User: The target is a type II toxin-antitoxin system RelE/ParE family toxin from Christensenella.

Target sequence: MGYKVRLTESARKDLRGIGDYIYFDLKEPETSRDIVQGILDSAEALRETPARHEFIDNKVLAKMGVRKQYYKNYVVFYRIIETALEVQIFAILHMRVDAKAVLIKRLK

Starting minibinder: DLEEIAEEALEELDFSPEELKEFKELWKEVEELLEEASDEDRKEFRKKMKKVIKFIKSGEHSVSDLLYYIEIYIEILENQ

Modelled complex:
Amino acid sequence: MGYKVRLTESARKDLRGIGDYIYFDLKEPETSRDIVQGILDSAEALRETPARHEFIDNKVLAKMGVRKQYYKNYVVFYRIIETALEVQIFAILHMRVDAKAVLIKRLK
Amino acid sequence: DLEEIAEEALEELDFSPEELKEFKELWKEVEELLEEASDEDRKEFRKKMKKVIKFIKSGEHSVSDLLYYIEIYIEILENQ
């Protein structure tokens, strides 16, 4: 039994921003494709074992069910929606970003 | 509209035969995904495609880089 992996609109905007920065600002189109694809491949693997990865290291967010998965310098933040058998990815941020405020805002 | 962007790319850029074949295949796929996407996603795709075409015409990117950009959008849209 596998989960469906879904990106929220906000997470898609995050991923598009990451891809566009590498594509246009860094001028590395192939790297942009590879990074976006790698993040999505890493996220897709969650449909098999979504509960195996750690909760975020913030107690409030962890109690809300927020988990994280790393890919290179990026962090995929997600929740498991058991009633829908869905892994909901709601944020994708560079690891140097202070994620707390972003994550809290998106969960309200 | 999307058809206008595809026509602009085909008129303005020098595709190899293999690049043209791949462009047509990718374009059909991204069009199907964008029909089910939000208005905002469609607007953003159009805006960025015009920017990519401009970059290629200025020498910043190649035609193969256009194909990478369409692939990026397909991957993102497949996960909505």
């Amino acid at each position: 039994m596998g989960y469906k992996v879904r990106l929220t609109e906000s997470a898609r905007k995050d991923l598009r921003g990451i891809g566009d920065y590498i594509y246009f600002d860094l001028k590395e189109p192939e790297t942009s494709r590879d990074i976006v694809q790698g993040i999505l491949d890493s996220a897709e693997a969650l449909r098999e074992t979504p509960a195996r990865h750690e909760f975020i290291d913030n107690k409030v967010l962890a109690k809300m069910g927020v988990r994280k998965q790393y890919y290179k310098n990026y962090v995929v933040f997600y929740r498991i929606i058991e009633t829908a058998l869905e892994v909901q990815i709601f944020a994708i941020l560079h690891m140097r970003v202070d994620a707390k405020a972003v994550l809290i805002k998106r969960l309200k | 509209d999307l058809e206008e962007i595809a026509e602009e790319a085909l008129e303005e850029l020098d595709f190899s035969p293999e690049e043209l074949k791949e462009f047509k295949e990718l374009w059909k796929e991204v069009e199907e995904l964008l029909e089910e996407a939000s208005d905002e996603d469609r607007k953003e795709f159009r805006k960025k495609m015009k920017k990519v075409i401009k970059f290629i015409k200025s020498g910043e990117h190649s035609v193969s880089d256009l194909l990478y950009y369409i692939e990026i959008y397909i991957e993102i849209l497949e996960n909505q």

Model: All structures and outcomes here are computed predictions, untested by experiment.

User: What does the binder mutation Y68F do?

Model: Predicted affinity falls sharply. In the binder's fourth helix, Tyr68 lies against the target's Pro29, Glu30 and Arg33. Phenylalanine keeps Arg33 but trades the other two for Tyr23, so the hydroxyl may help position the ring.

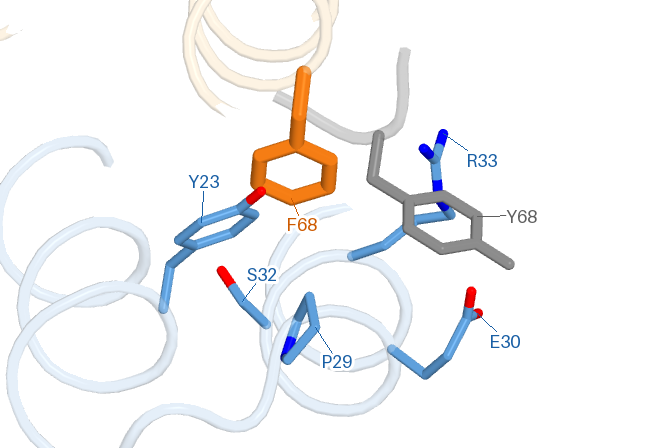
Y68F (old side chain gray, new orange) with target Tyr23, Pro29, Glu30, Ser32 and Arg33 in blue. Each close-up shows one of several predicted models, with close polar atoms joined by dashes; only those that persist from model to model count as bonds in the text.

User: And D65G, in the same helix?

Model: It is predicted to be helpful and enters the baseline. Glycine gives up aspartate's contact with target Pro29 but keeps the backbone hydrogen bond to target Tyr23, while binder His61 gains one to that tyrosine's backbone. Removing a charged side chain may let the surfaces settle together.

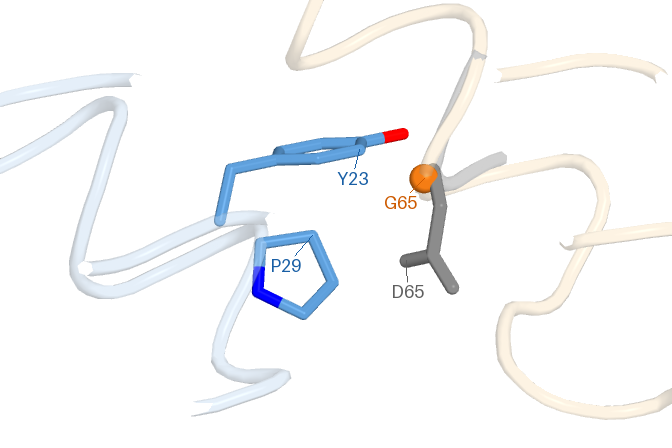
D65G beside target Tyr23 and Pro29.

User: What about Y69W?

Model: This mutation is predicted to be very harmful. Binder Tyr69 hydrogen-bonds to the target's Asp20 and rests against its Tyr23 and Phe24. Tryptophan retains only Tyr23, probably because the larger ring fits poorly.

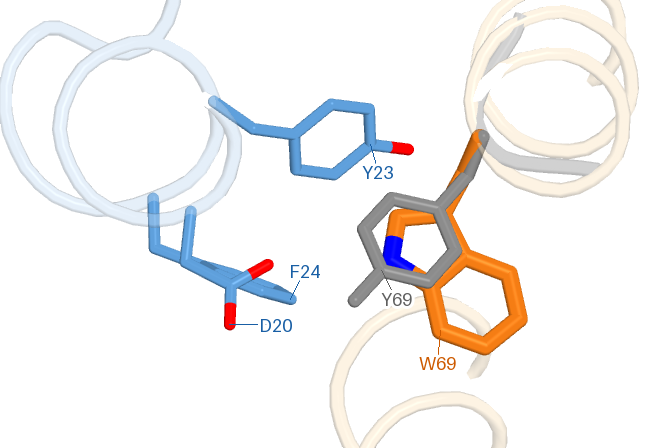
Y69W with target Asp20, Tyr23 and Phe24.

User: How does I72D fare?

Model: Predicted affinity falls a long way. Binder Ile72 covers the target's Ser32, Arg33 and Val36. Aspartate loses Ser32 and adds a hydrogen bond to target Gln37, which likely cannot repay the cost of putting a charge against valine.

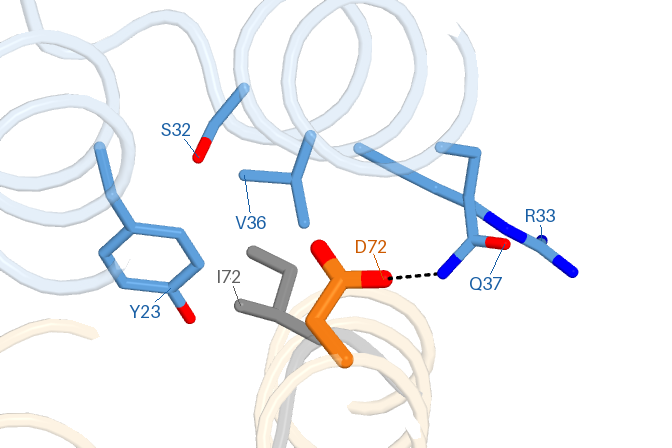
I72D among target Tyr23, Ser32, Arg33, Val36 and Gln37.

User: What happens with Y69F?

Model: It is predicted to be harmful, though less so than tryptophan. The ring still meets target Tyr23 and Phe24, but without a hydroxyl it cannot hydrogen-bond to target Asp20. That may explain the drop, although other contacts shift too, including the loss of binder His61's hydrogen bond.

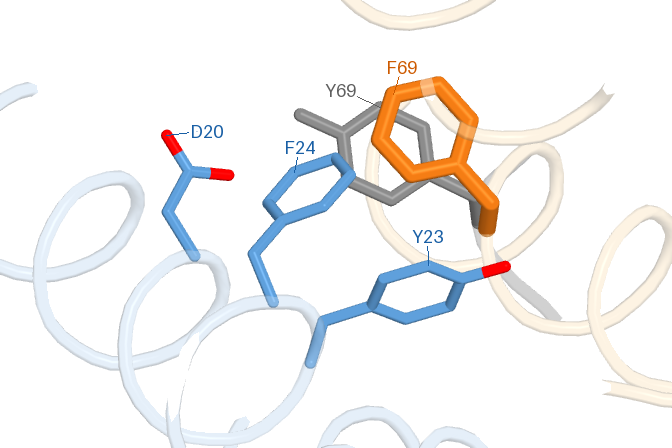
Y69F with target Asp20, Tyr23 and Phe24.

User: And E75L, further along the fourth helix?

Model: Predicted affinity rises, and Leu75 joins the baseline. Glutamate touches only Gln37 on the target, whereas leucine also reaches Val36, plausibly extending the hydrophobic patch around binder Ile72. Elsewhere, binder Phe55 picks up target Lys27.

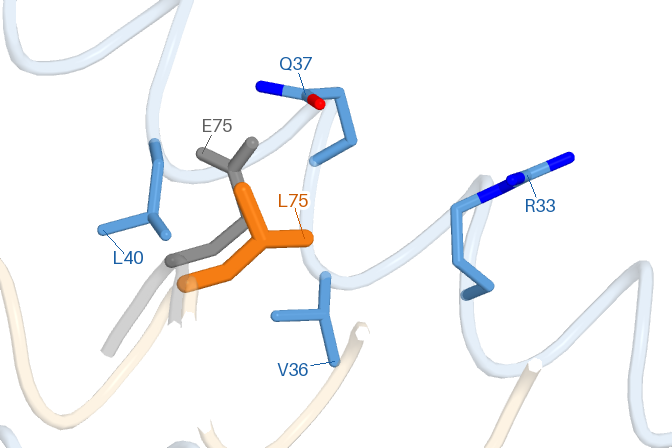
E75L near target Arg33, Val36, Gln37 and Leu40.

User: What do F55P and G65S do together?

Model: The pair is predicted to be harmless, and the baseline stays. In the binder's third helix, proline loses Phe55's contacts with target Phe24 and Lys27, and the nearby binder loop also lets go of Lys27. Serine keeps the backbone bond to target Tyr23 and touches target Pro29. Either the lost contacts matter little or the changes offset each other.

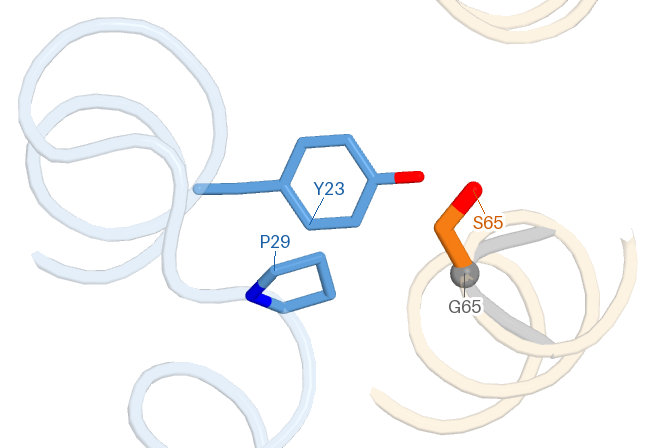
G65S beside target Tyr23 and Pro29.

User: How about E71D with L75M?

Model: Predicted affinity holds steady, so neither is kept. The shorter Asp71 preserves the salt bridge to target Arg33 but lies against it less. Met75 touches that arginine as well as leucine's target partners, Val36 and Gln37. Both swaps largely conserve the chemistry.

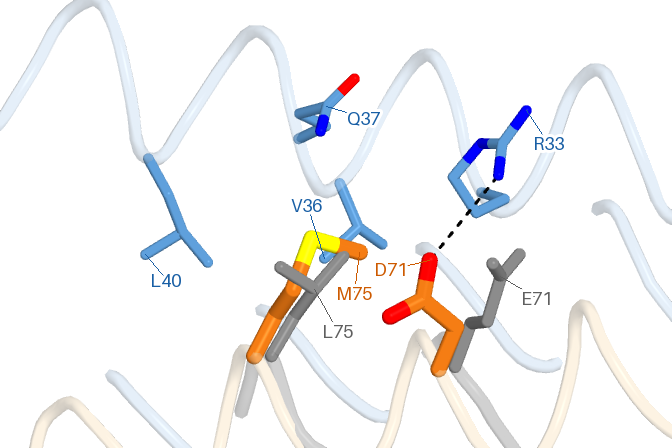
E71D and L75M with target Arg33, Val36, Gln37 and Leu40.

User: And E71Q with N79Q?

Model: Together they are predicted to be helpful, and both enter the baseline. Gln71 replaces the salt bridge to target Arg33 with a hydrogen bond. Near the end of the fourth helix, Asn79 only grazes the target's Leu7, Arg12 and Leu40, while the longer glutamine settles against them. That reach could explain the gain, but neither mutation is tested alone.

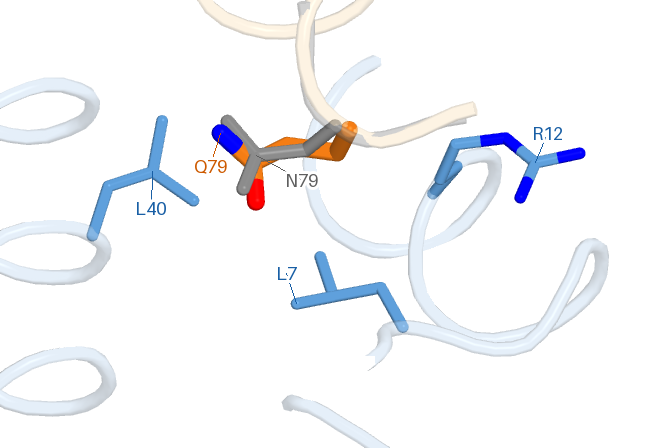
N79Q with target Leu7, Arg12 and Leu40.

User: What comes of H61F plus Q71D?

Model: Predicted affinity is about the same, and the baseline stands. In the binder's loop, Phe61 keeps histidine's contacts with target Tyr23, Lys27 and Pro29 but cannot hydrogen-bond to the Tyr23 backbone. Asp71 restores a salt bridge to target Arg33, while binder Asp41 loses its bridge to target Arg16. These changes may cancel.

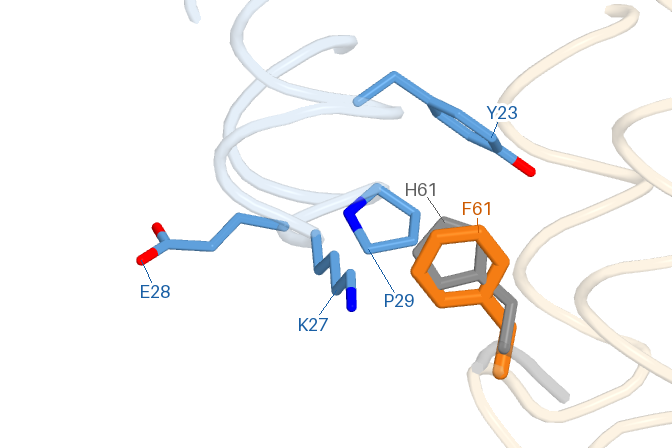
H61F near target Tyr23, Lys27, Glu28 and Pro29.

User: What does V52I do in the third helix?

Model: It is predicted to be harmless, with no gain to carry forward. Like valine, isoleucine sits against target Tyr23 and Phe24, so there seems to be room for it. Binder Tyr73 gains a hydrogen bond to target Arg16, while binder Glu60 loses its salt bridge to target Lys27 and His61 its hydrogen bond.

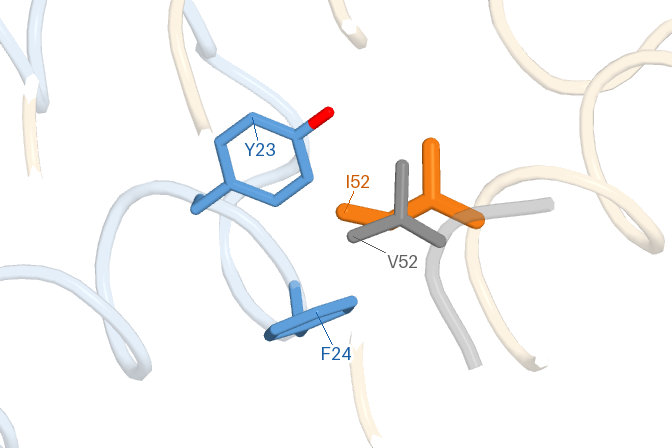
V52I against target Tyr23 and Phe24.

User: And V52I combined with H61F?

Model: Predicted affinity hardly moves, leaving the baseline as it is. Ile52 still meets target Tyr23 and Phe24, and Phe61 still meets target Tyr23, Lys27 and Pro29. Histidine's hydrogen bond is absent, which suggests it is dispensable here.

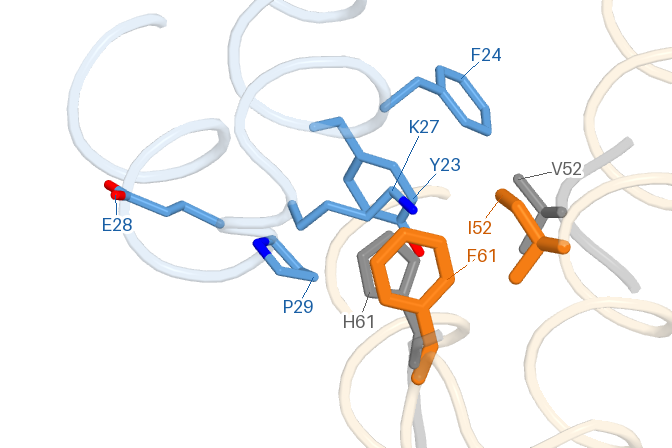
V52I and H61F with target Tyr23, Phe24, Lys27, Glu28 and Pro29.

User: What about K51Q with H61Q?

Model: These are predicted to be harmless but are not adopted. In the third helix, Gln51 touches target Phe24 as lysine does, so the charge appears unnecessary. Gln61 keeps target Tyr23 and Pro29 while losing Lys27 and the hydrogen bond, a further sign that this loop position is tolerant.

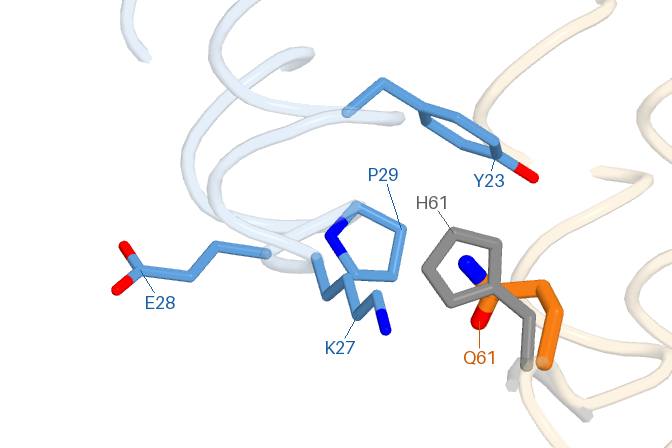
H61Q near target Tyr23, Lys27, Glu28 and Pro29.

User: How does Y69F fare alongside I72V?

Model: Predicted affinity is essentially unchanged, and the baseline remains. Phe69 again lacks the hydrogen bond to target Asp20, and the smaller Val72 loses target Ser32 but stays on Arg33 and Val36. The contacts do not explain why Y69F costs affinity in the earlier prediction and this pair does not. Either valine or the newer baseline could be responsible.

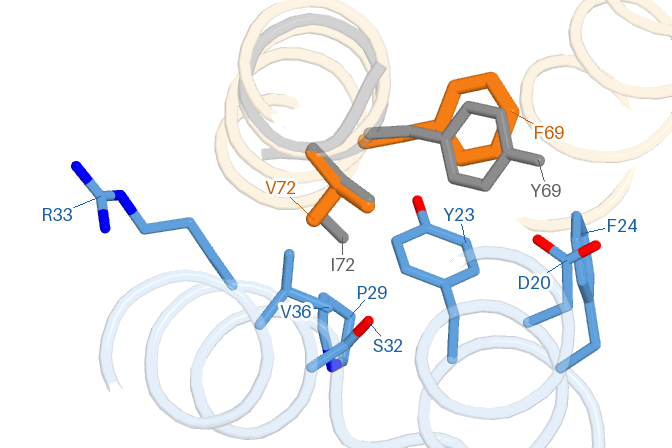
Y69F and I72V with target Asp20, Tyr23, Phe24, Pro29, Ser32, Arg33 and Val36.

User: What happens with K48W?

Model: Predicted affinity falls, so lysine stays. From the third helix, Lys48 forms a salt bridge with target Asp20 and lies along target Phe24. Tryptophan keeps only the Phe24 contact. Losing the charge pair is the likely cost, despite a new bridge from binder Glu44 to target Arg16.

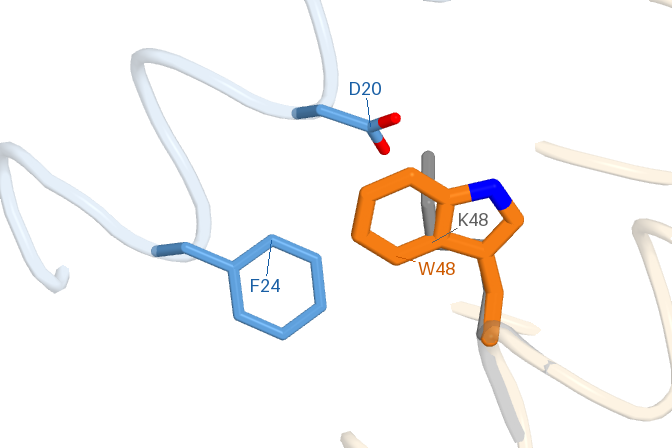
K48W with target Asp20 and Phe24.

User: And K51H with Y73F?

Model: This round is predicted to be harmless and leaves the baseline alone. His51 maintains the contact with target Phe24. In the fourth helix, Phe73 lies against target Arg16 just as tyrosine does, so the ring seems sufficient there.

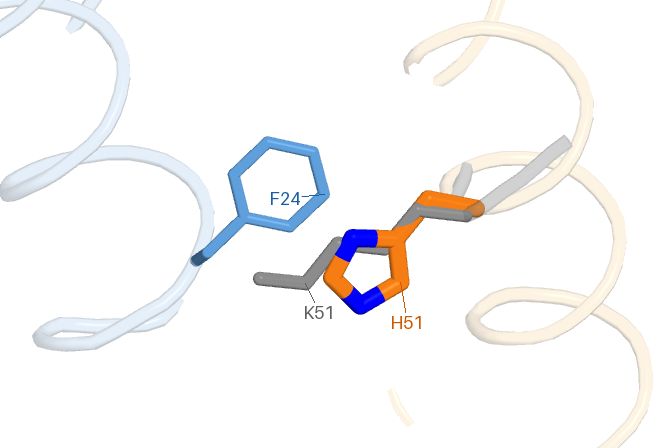
K51H beside target Phe24.

User: What do F55L and L75M do?

Model: Predicted affinity stays level, and neither is retained. Leu55 touches target Phe24 as phenylalanine does, and Met75 again adds target Arg33 to Val36 and Gln37. Both positions seem to accept other hydrophobic side chains.

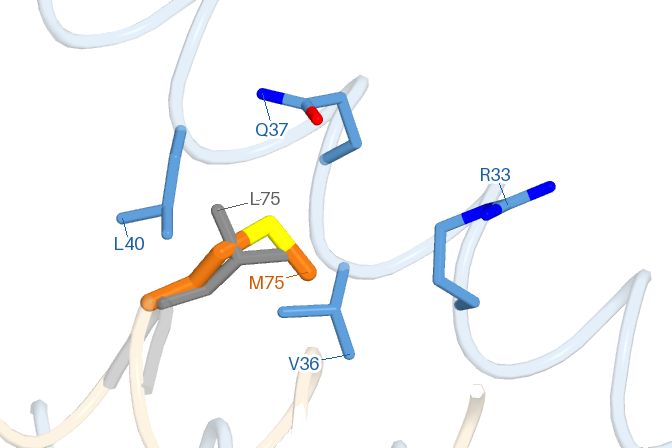
L75M near target Arg33, Val36, Gln37 and Leu40.

User: How about E44H, in the third helix?

Model: It is predicted to be harmless, and the baseline is unchanged. Glu44 has no lasting contact with the target, whereas histidine touches its Arg16 and hydrogen-bonds to its Asp20. However, binder Lys48 loses its bridge to Asp20, binder His61 its hydrogen bond, and binder Ile76 its contact with target Val36. Histidine may simply replace lysine as Asp20's partner.

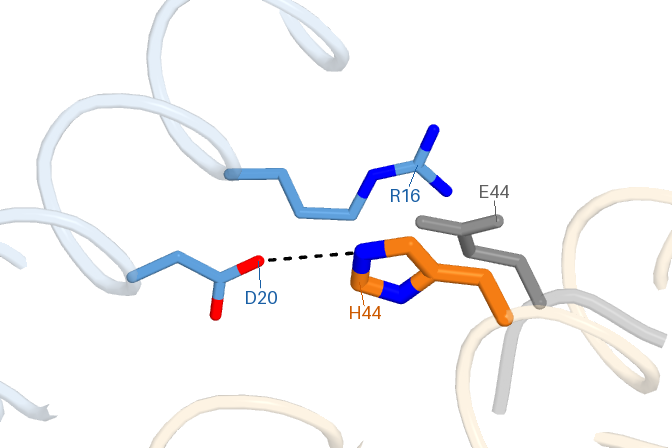
E44H with target Arg16 and Asp20.

User: Which design is best overall?

Model: The baseline carrying D65G, E71Q, E75L and N79Q. Its predicted affinity is far above the start's, and its interface is modelled with confidence.

Final sequence: DLEEIAEEALEELDFSPEELKEFKELWKEVEELLEEASDEDRKEFRKKMKKVIKFIKSGEHSVSGLLYYIQIYILILEQQ

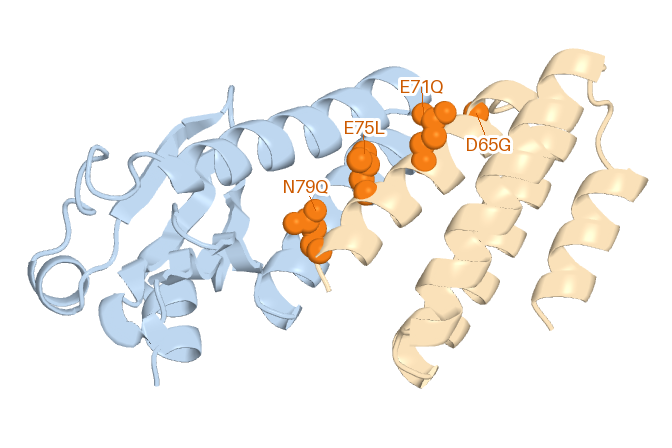
The final complex, with the target pale blue, the binder pale orange and the changed side chains as orange spheres.

User: What does this target want from a binder?

Model: The predictions favor an interface carried by the binder's fourth helix, with support from the third. Tyr68 lies over the target's Pro29, Glu30 and Arg33. Tyr69 meets the target's Asp20, Tyr23 and Phe24, with Lys48 supplying a positive partner for Asp20. Hydrophobic side chains at binder positions 72, 75 and 76 cover target Val36, and a ring at 73 lies against target Arg16.

Glycine is favored at binder position 65, as are glutamines at 71 and 79, taken as a pair. Positions 44, 51, 52, 55 and 61 appear tolerant of the changes tried.

The predictions argue against phenylalanine at 68, tryptophan at 48 or 69, and aspartate at 72. Phenylalanine at 69 is a risk that seems to depend on the surrounding residues.